Engineer: The target is annexin from Pentapetalae: MCLLQLLVSLVSSYRYEGEEVNMTLAKQEAKLIHEKIKDKHYNDEDFIRILSTRSKAQINATFNRYQDNHGEEILKSLEEGDEDDKFLGLLRSTIQCLTRPELYFVDVLRSAINKTGTDEGALTRIVTTRAEIDLKVIGQEYQRRNSIPLEKAITKDTRGDYEKMLIALLGEDDA

The starting minibinder is: ESEREKIRRQFLESIAFIEEIAPIFMKYLDDDEKEEAEKIIEIAYEKRVERYRRRMEEAEEEERNN

A model of the two together, with the target as the first chain:
């Protein structure tokens, strides 16, 4: 129940993605979030609304204020909770995606490429959706973690026109 | 950046968020919850595609009027 409600909240709202940041709001919401985490109210309606509706730029400002005010990163505060709490685990991973999506996508790509028969659906979706966002950064981090360039990992497991399309999308960042 | 290029980029960014979080949920959900989550995700994709198509039609119409 609670896990599905979080999913609905995160994907049903259209997220504003402007670059402007309201620092007064960031301060207020950092304080609110800290109080909810301290009280272990991880599924708090206001906390979830903030994560679901604020721009990634605004969320990052809020989390930077959180760290400034409380002496630790929000993800570290969440690690101190119960490891068996599924909702907390989802919440930590969601926050990581909102703040460091490149790290998350590297793990997904590794899984998609290393599976028997290559998960072409996941591979296609990531390469095409991230090509104009951060695919270059994802590729650099992939190589750092896996000791093989993403292009080589793709070439090893794909063939033909599909391979050529994927490699072209990766190489457009070289221009 | 043309208006159509902007619309395409914003569409891809909106899809990218679903791609970010869907696998995380599938890791934690039980089988019944996964089935329901797949329906929720499908609807979310459909809404993004519909929004993209509407915005592209509006952009093309504006180009014809200019």
């Amino acid at each position: 129940m609670c896990l599905l409600q979080l999913l609905v909240s995160l994907v049903s709202s259209y997220r504003y993605e402007g670059e402007e940041v309201n620092m007064t709001l960031a301060k207020q919401e950092a304080k609110l979030i800290h109080e909810k985490i301290k009280d272990k109210h991880y599924n708090d309606e206001d906390f979830i609304r903030i994560l679901s509706t604020r721009s990634k730029a605004q969320i990052n400002a809020t989390f930077n204020r959180y760290q400034d005010n409380h002496g630790e990163e929000i993800l570290k505060s969440l690690e101190e909770g119960d490891e068996d709490d599924k909702f907390l685990g989802l919440l930590r991973s969601t926050i990581q995606c909102l703040t460091r999506p490149e790290l998350y996508f590297v793990d997904v790509l590794r899984s998609a490429i290393n599976k028997t028969g290559t998960d072409e659906g996941a591979l296609t979706r990531i390469v095409t959706t991230r090509a104009e966002i951060d695919l270059k950064v994802i590729g650099q981090e992939y190589q750092r973690r896996n000791s093989i360039p993403l292009e080589k990992a793709i070439t090893k497991d794909t063939r033909g026109d599909y391979e050529k399309m994927l490699i072209a999308l990766l190489g457009e960042d070289d221009a | 950046e043309s208006e159509r290029e902007k619309i395409r980029r914003q569409f891809l960014e909106s899809i990218a968020f679903i791609e970010e979080i869907a696998p995380i949920f599938m890791k934690y959900l039980d089988d019944d919850e996964k089935e329901e989550a797949e329906k929720i995700i499908e609807i979310a994709y459909e809404k993004r595609v519909e929004r993209y198509r509407r915005r592209m039609e509006e952009a093309e119409e504006e180009e014809r009027n200019n």

Analyst: All structures and binding effects here are computed, not measured.

Engineer: The first candidate is R9S/F17H/I21V. Binder Arg9 has no steady contact, Phe17 touches target Leu10 and Leu98, and Ile21 shares Leu10. What happens?

Analyst: The modelled interface deteriorates. His17 meets target Glu17 instead, while Val21 touches target Leu10 and Val11. Lost hydrophobic packing may be responsible, though no substitution is isolated.

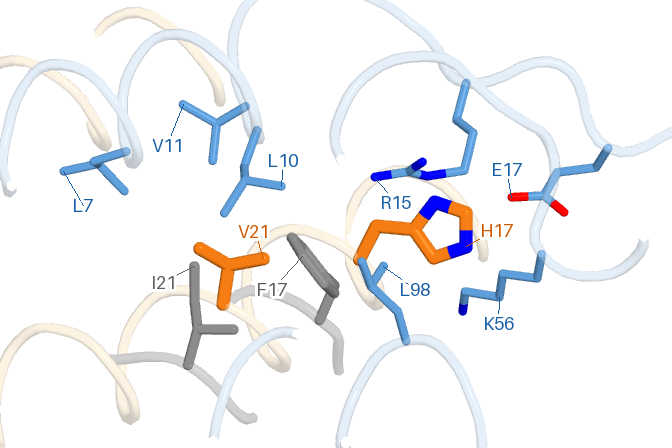
F17H/I21V, with old side chains gray, new ones orange, and target residues including Leu10, Glu17 and Leu98 blue. Here and below, any dashes link polar atoms that lie close in one sampled model; the text goes by what most predictions agree on, which may be fewer bonds.

Engineer: What about R9E/E33Y/E36H? Both original glutamates lie against target Leu4.

Analyst: It is predicted to destabilize the complex. Tyr33 keeps that contact, but His36 only grazes it. Binder Glu19 also loses its salt bridge to target Arg125, which may contribute.

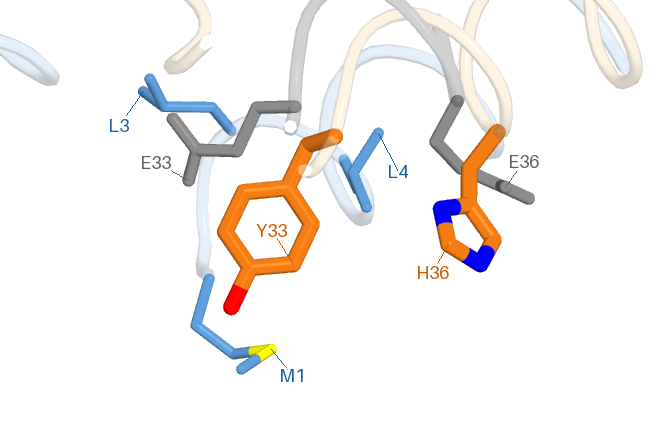
E33Y/E36H beside target Leu3 and Leu4.

Engineer: And R51L, where the binder's second helix meets target Tyr14?

Analyst: The prediction is essentially unchanged, so the parent sequence stays. Leucine also rests against Tyr14, suggesting this contact needs no charge.

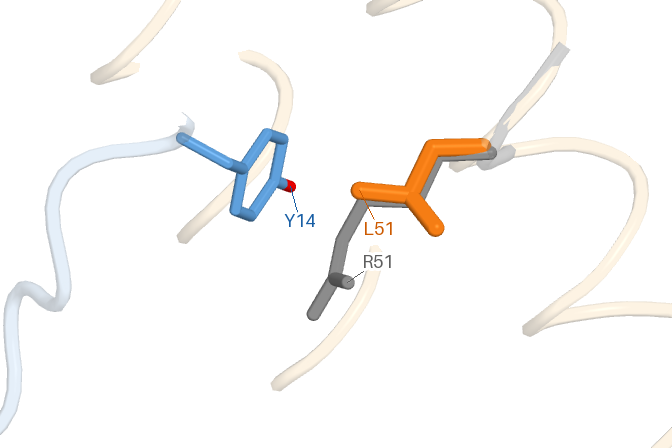
R51L beside target Tyr14.

Engineer: How does F17I/I21V fare, at the first-helix positions covering target Leu10 and Leu98?

Analyst: The modelled interface deteriorates. Ile17 only brushes those leucines, and Val21 also sits loosely. The smaller side chains probably underfill this patch.

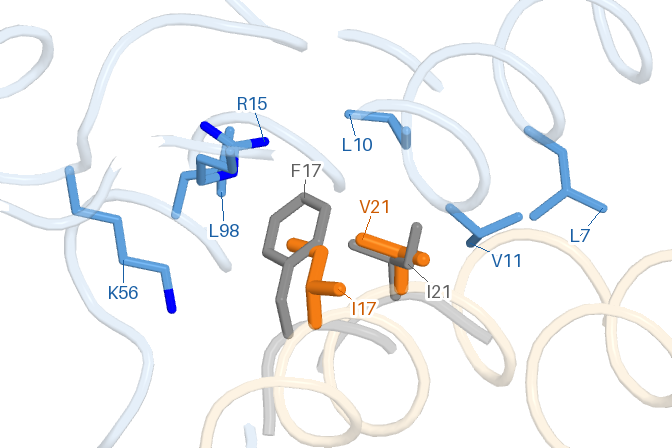
F17I/I21V near target Leu10, Val11 and Leu98.

Engineer: Next is E20M/R51H. Binder Glu20 forms salt bridges with target Lys56 and Arg130 and touches Cys97, Tyr104 and Phe105. Binder Arg51 meets target Tyr14.

Analyst: The modelled interface improves, and this becomes the parent sequence. Met20 gives up the bridges and a backbone hydrogen bond but keeps the packing and adds target Pro101. His51 retains Tyr14. Methionine plausibly suits these largely nonpolar neighbours, though either substitution could matter.

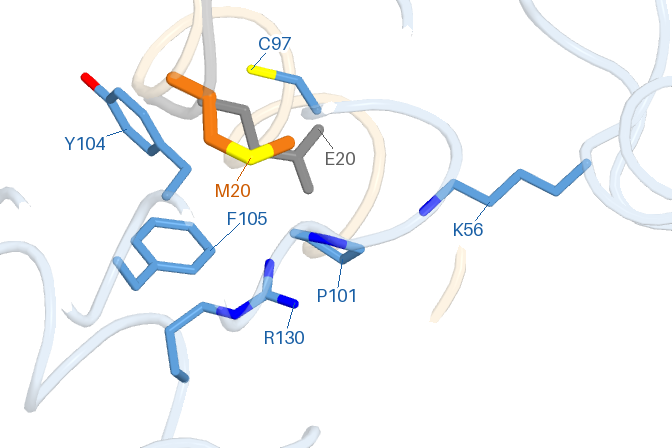
E20M among target Cys97, Pro101, Tyr104 and Phe105.

Engineer: What of F17Y/E33Q/A37V? Binder Phe17 covers its two target leucines, Glu33 touches target Leu4, and Ala37 grazes target Leu4 and Leu7.

Analyst: It is predicted to destabilize the complex greatly. Tyr17 keeps both leucines and hydrogen-bonds to target Arg15 and the Leu10 backbone. Gln33 sits loosely, and Val37 presses against Leu7. Binder Met20 and Ile21 lose target Pro101 and Leu10 respectively, so added bulk may shift the fit.

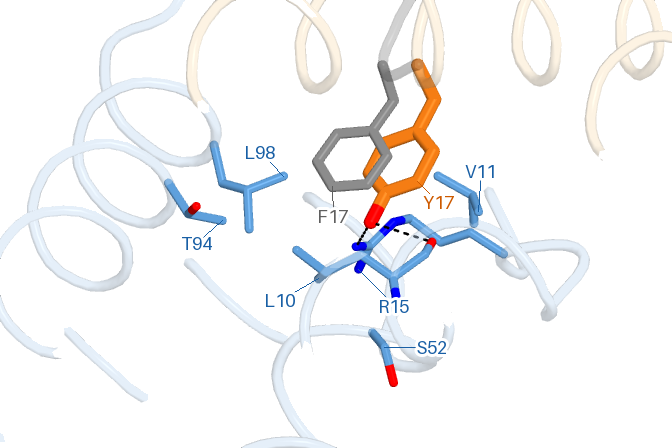
F17Y near target Leu10, Arg15 and Leu98.

Engineer: And I24L, where the isoleucine rests against target Ser93?

Analyst: The modelled interface holds steady, and Ile24 stays. Leucine keeps that contact, probably because its size and chemistry are similar.

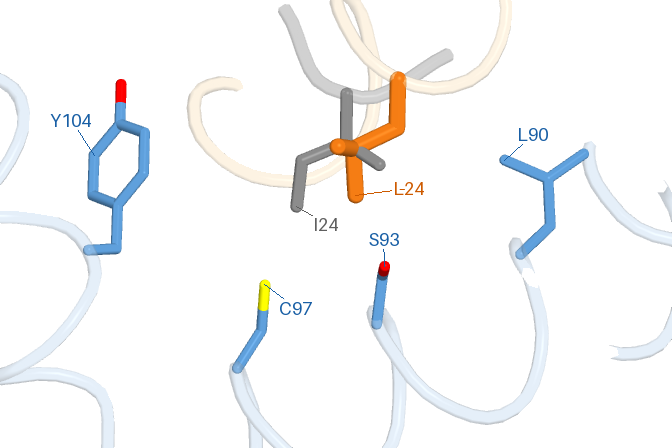
I24L near target Leu90, Ser93 and Cys97.

Engineer: Consider E19R/R48V. Binder Glu19 pairs with target Arg125, while Arg48 touches target Tyr14 and hydrogen-bonds to the Val11 and Ser13 backbones.

Analyst: Predicted stability is about the same, and neither is kept. Arg19 puts like charge beside Arg125, and Val48 merely brushes Tyr14. Binder Ile21 gains target Val11, but the contacts hardly explain this tolerance.

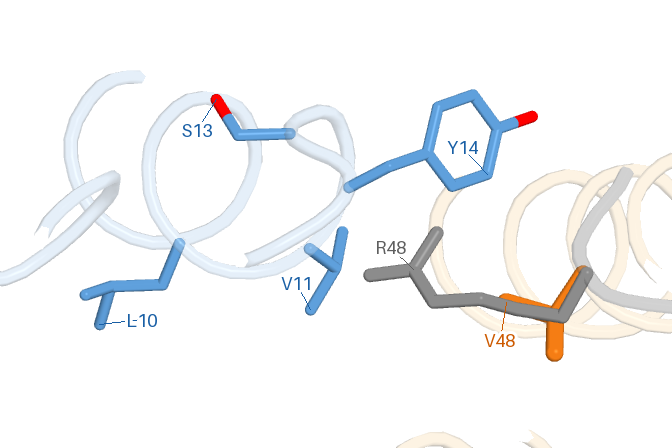
R48V near target Val11, Ser13 and Tyr14.

Engineer: What about F17V/Y28H/E33P? Besides binder Phe17 and Glu33, with their leucine contacts, it replaces Tyr28, which touches target Lys86 and Leu90.

Analyst: This candidate is predicted to destabilize the complex. Val17 keeps only target Leu98, His28 only Leu90, and Pro33 scarcely reaches Leu4. Reduced packing and a proline within a helix could both hurt.

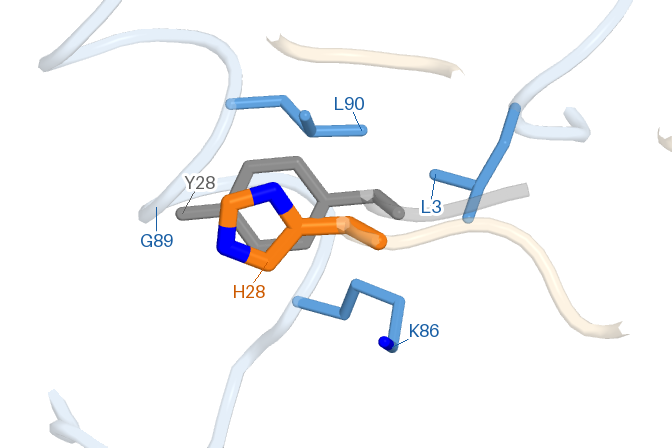
Y28H near target Lys86 and Leu90.

Engineer: And F17P/E33F, again replacing the partners of target Leu10, Leu98 and Leu4?

Analyst: The modelled interface deteriorates sharply. No reliable binding arrangement emerges, so there are no contacts to interpret. Proline lacks a backbone amide hydrogen and may disrupt the first helix.

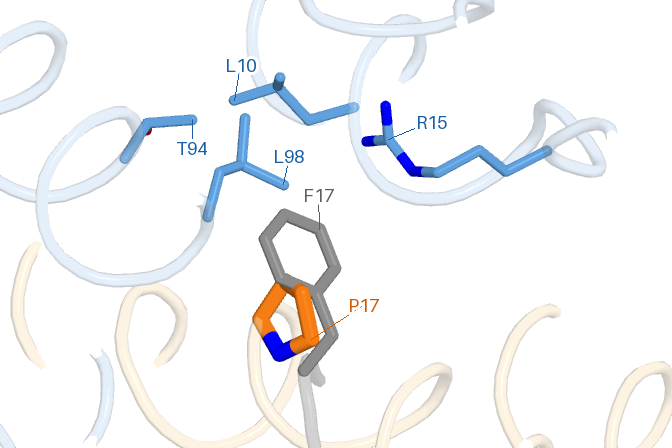
F17P with target Leu10 and Leu98.

Engineer: Next is E13D/L29K. Binder Glu13 touches target Ile133, and Leu29, in the binder's loop, contacts target Leu3 and Leu4.

Analyst: The pair is predicted to destabilize the complex. Asp13 forms salt bridges with target Lys56 and Arg130, but Lys29 only skims target Leu3 and Lys86. Losing the loop's hydrophobic contact may outweigh those bridges.

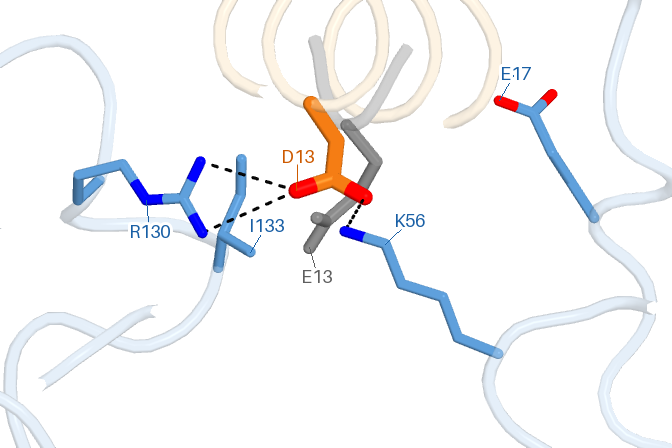
E13D near target Lys56, Arg130 and Ile133.

Engineer: How about E19Q/L29Y/I41L? The original residues meet target Arg125, the Leu3 and Leu4 pair, and Leu7, respectively.

Analyst: The prediction hardly moves, so the parent sequence stands. Gln19 loses the salt bridge, Tyr29 keeps both leucines and hydrogen-bonds to the Leu3 backbone, and Leu41 retains Leu7. Preserved packing may explain the tolerance.

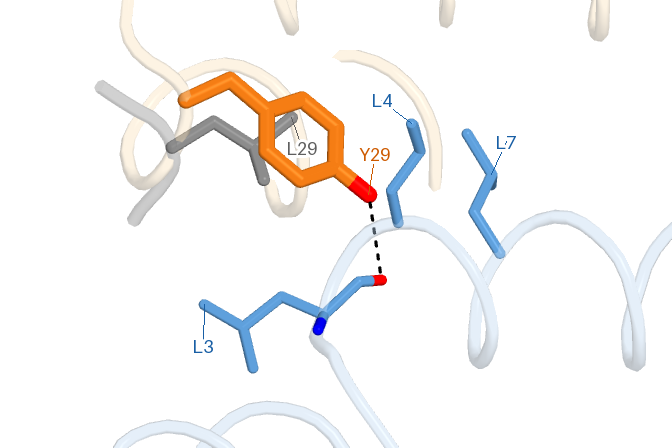
L29Y beside target Leu3 and Leu4.

Engineer: What does F25L do? That ring contacts target Leu6, Leu7, Leu10 and Leu90.

Analyst: The modelled interface is comparable, and Phe25 stays. Leucine keeps Leu7 and Leu90. Binder Ile18 and Ile21 gain target Val11 and Thr94 respectively, perhaps compensating.

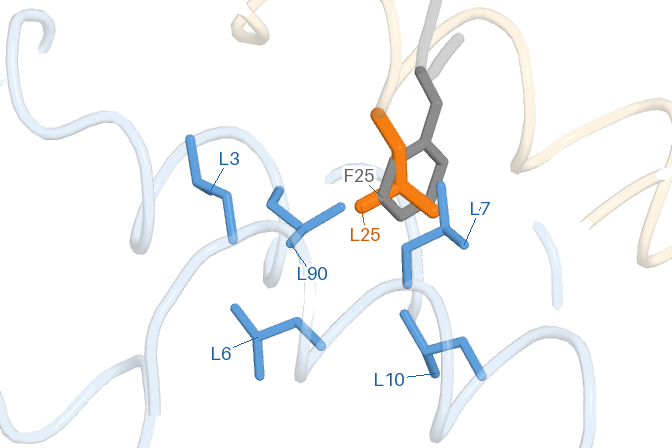
F25L among target Leu6, Leu7, Leu10 and Leu90.

Engineer: And R48H? The arginine touches target Tyr14 and bonds to the Val11 and Ser13 backbones.

Analyst: It is predicted to stabilize the complex and joins the parent sequence. His48 keeps Tyr14 and the Val11 hydrogen bond, while binder Ile18 gains contact with Val11. A compact polar ring may fit this edge more neatly than flexible arginine.

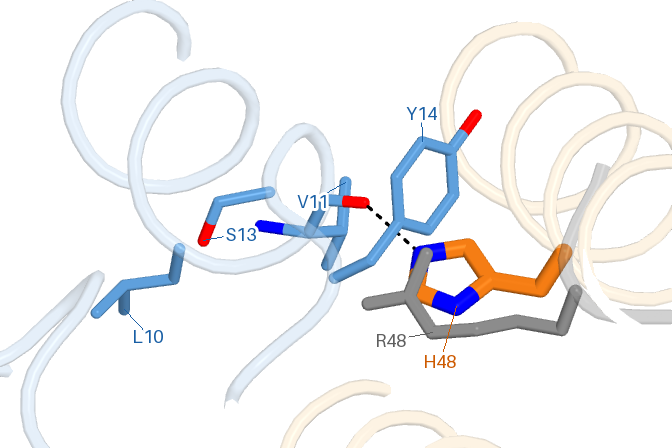
R48H near target Val11, Ser13 and Tyr14.

Engineer: Now F17L/F25Y, replacing both rings that touch target Leu10 and nearby leucines?

Analyst: Here the modelled interface deteriorates. Leu17 keeps target Leu98, and Tyr25 adds a hydrogen bond to the target's Leu7 backbone, but both lose Leu10. Uncovering it is a plausible cause.

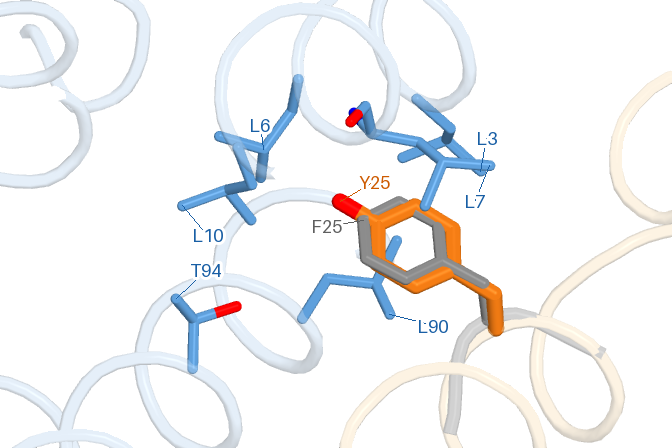
F25Y among target Leu6, Leu7, Leu10 and Leu90.

Engineer: What about S14R? The serine has no steady target contact.

Analyst: The substitution is predicted to destabilize the complex. Arg14 hydrogen-bonds to the target backbone at Leu10, Val11 and Ser13, but sits near target Arg15. Binder Glu13 also loses the salt bridges it makes in this parent sequence to target Lys56 and Arg130. Those electrostatic costs probably dominate.

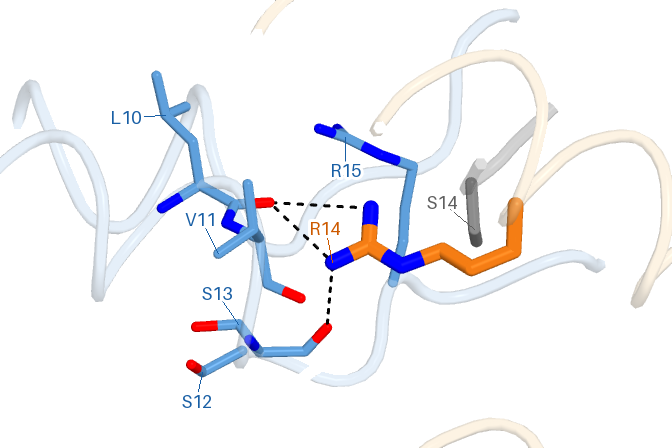
S14R near target Leu10, Val11, Ser13 and Arg15.

Engineer: And P23D/Y28T/R55K? Binder Pro23 and Arg55 have no steady contacts, while Tyr28 touches target Lys86, Gly89 and Leu90.

Analyst: The modelled interface improves, and all three are kept. Asp23 touches and hydrogen-bonds to target Tyr104, Thr28 retains Lys86 and Leu90, and Lys55 finds no steady partner. The new bond and removal of a helical proline may help, but their effects are not separated.

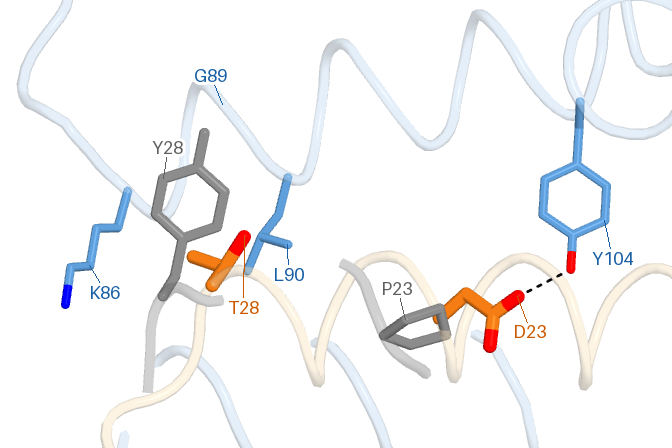
Y28T/P23D near target Lys86, Leu90 and Tyr104.

Engineer: Which candidate is best overall?

Analyst: That one, carrying E20M/P23D/Y28T/R48H/R51H/R55K. Its modelled interface improves greatly over the start and is confidently predicted. Its sequence is: ESEREKIRRQFLESIAFIEMIADIFMKTLDDDEKEEAEKIIEIAYEKHVEHYRRKMEEAEEEERNN

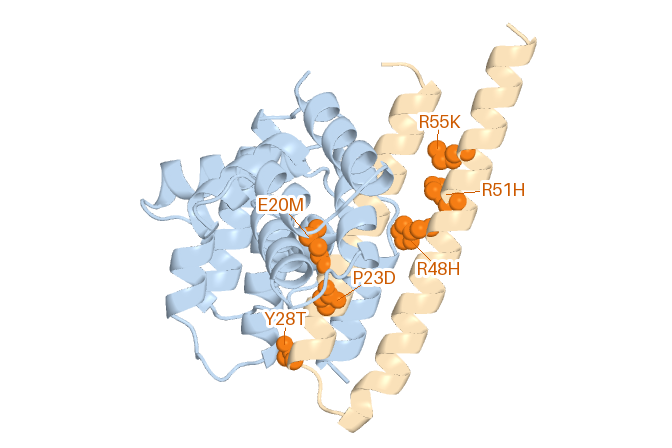
The final complex, with the target pale blue, the binder pale orange, and substituted side chains as orange spheres.

Engineer: What does this target want from a binder?

Analyst: The predictions favor hydrophobic coverage of the target's leucines by binder Phe17, Ile21, phenylalanine or leucine at 25, and leucine or tyrosine at 29. Every candidate replacing Phe17 fares worse, although each carries other substitutions.

Around that core, they favor binder His48 against target Tyr14, the only gain isolated to one substitution. Met20 beside target Cys97 and Pro101, and Asp23 bonding to target Tyr104, belong to favorable combinations, as do binder Thr28 and His51.

On the binder, they disfavor shrinking 17 and 21 together, proline at 17, lysine at 29, and arginine at 14 near target Arg15. Extra hydrogen bonds alone are no guarantee of a better modelled interface.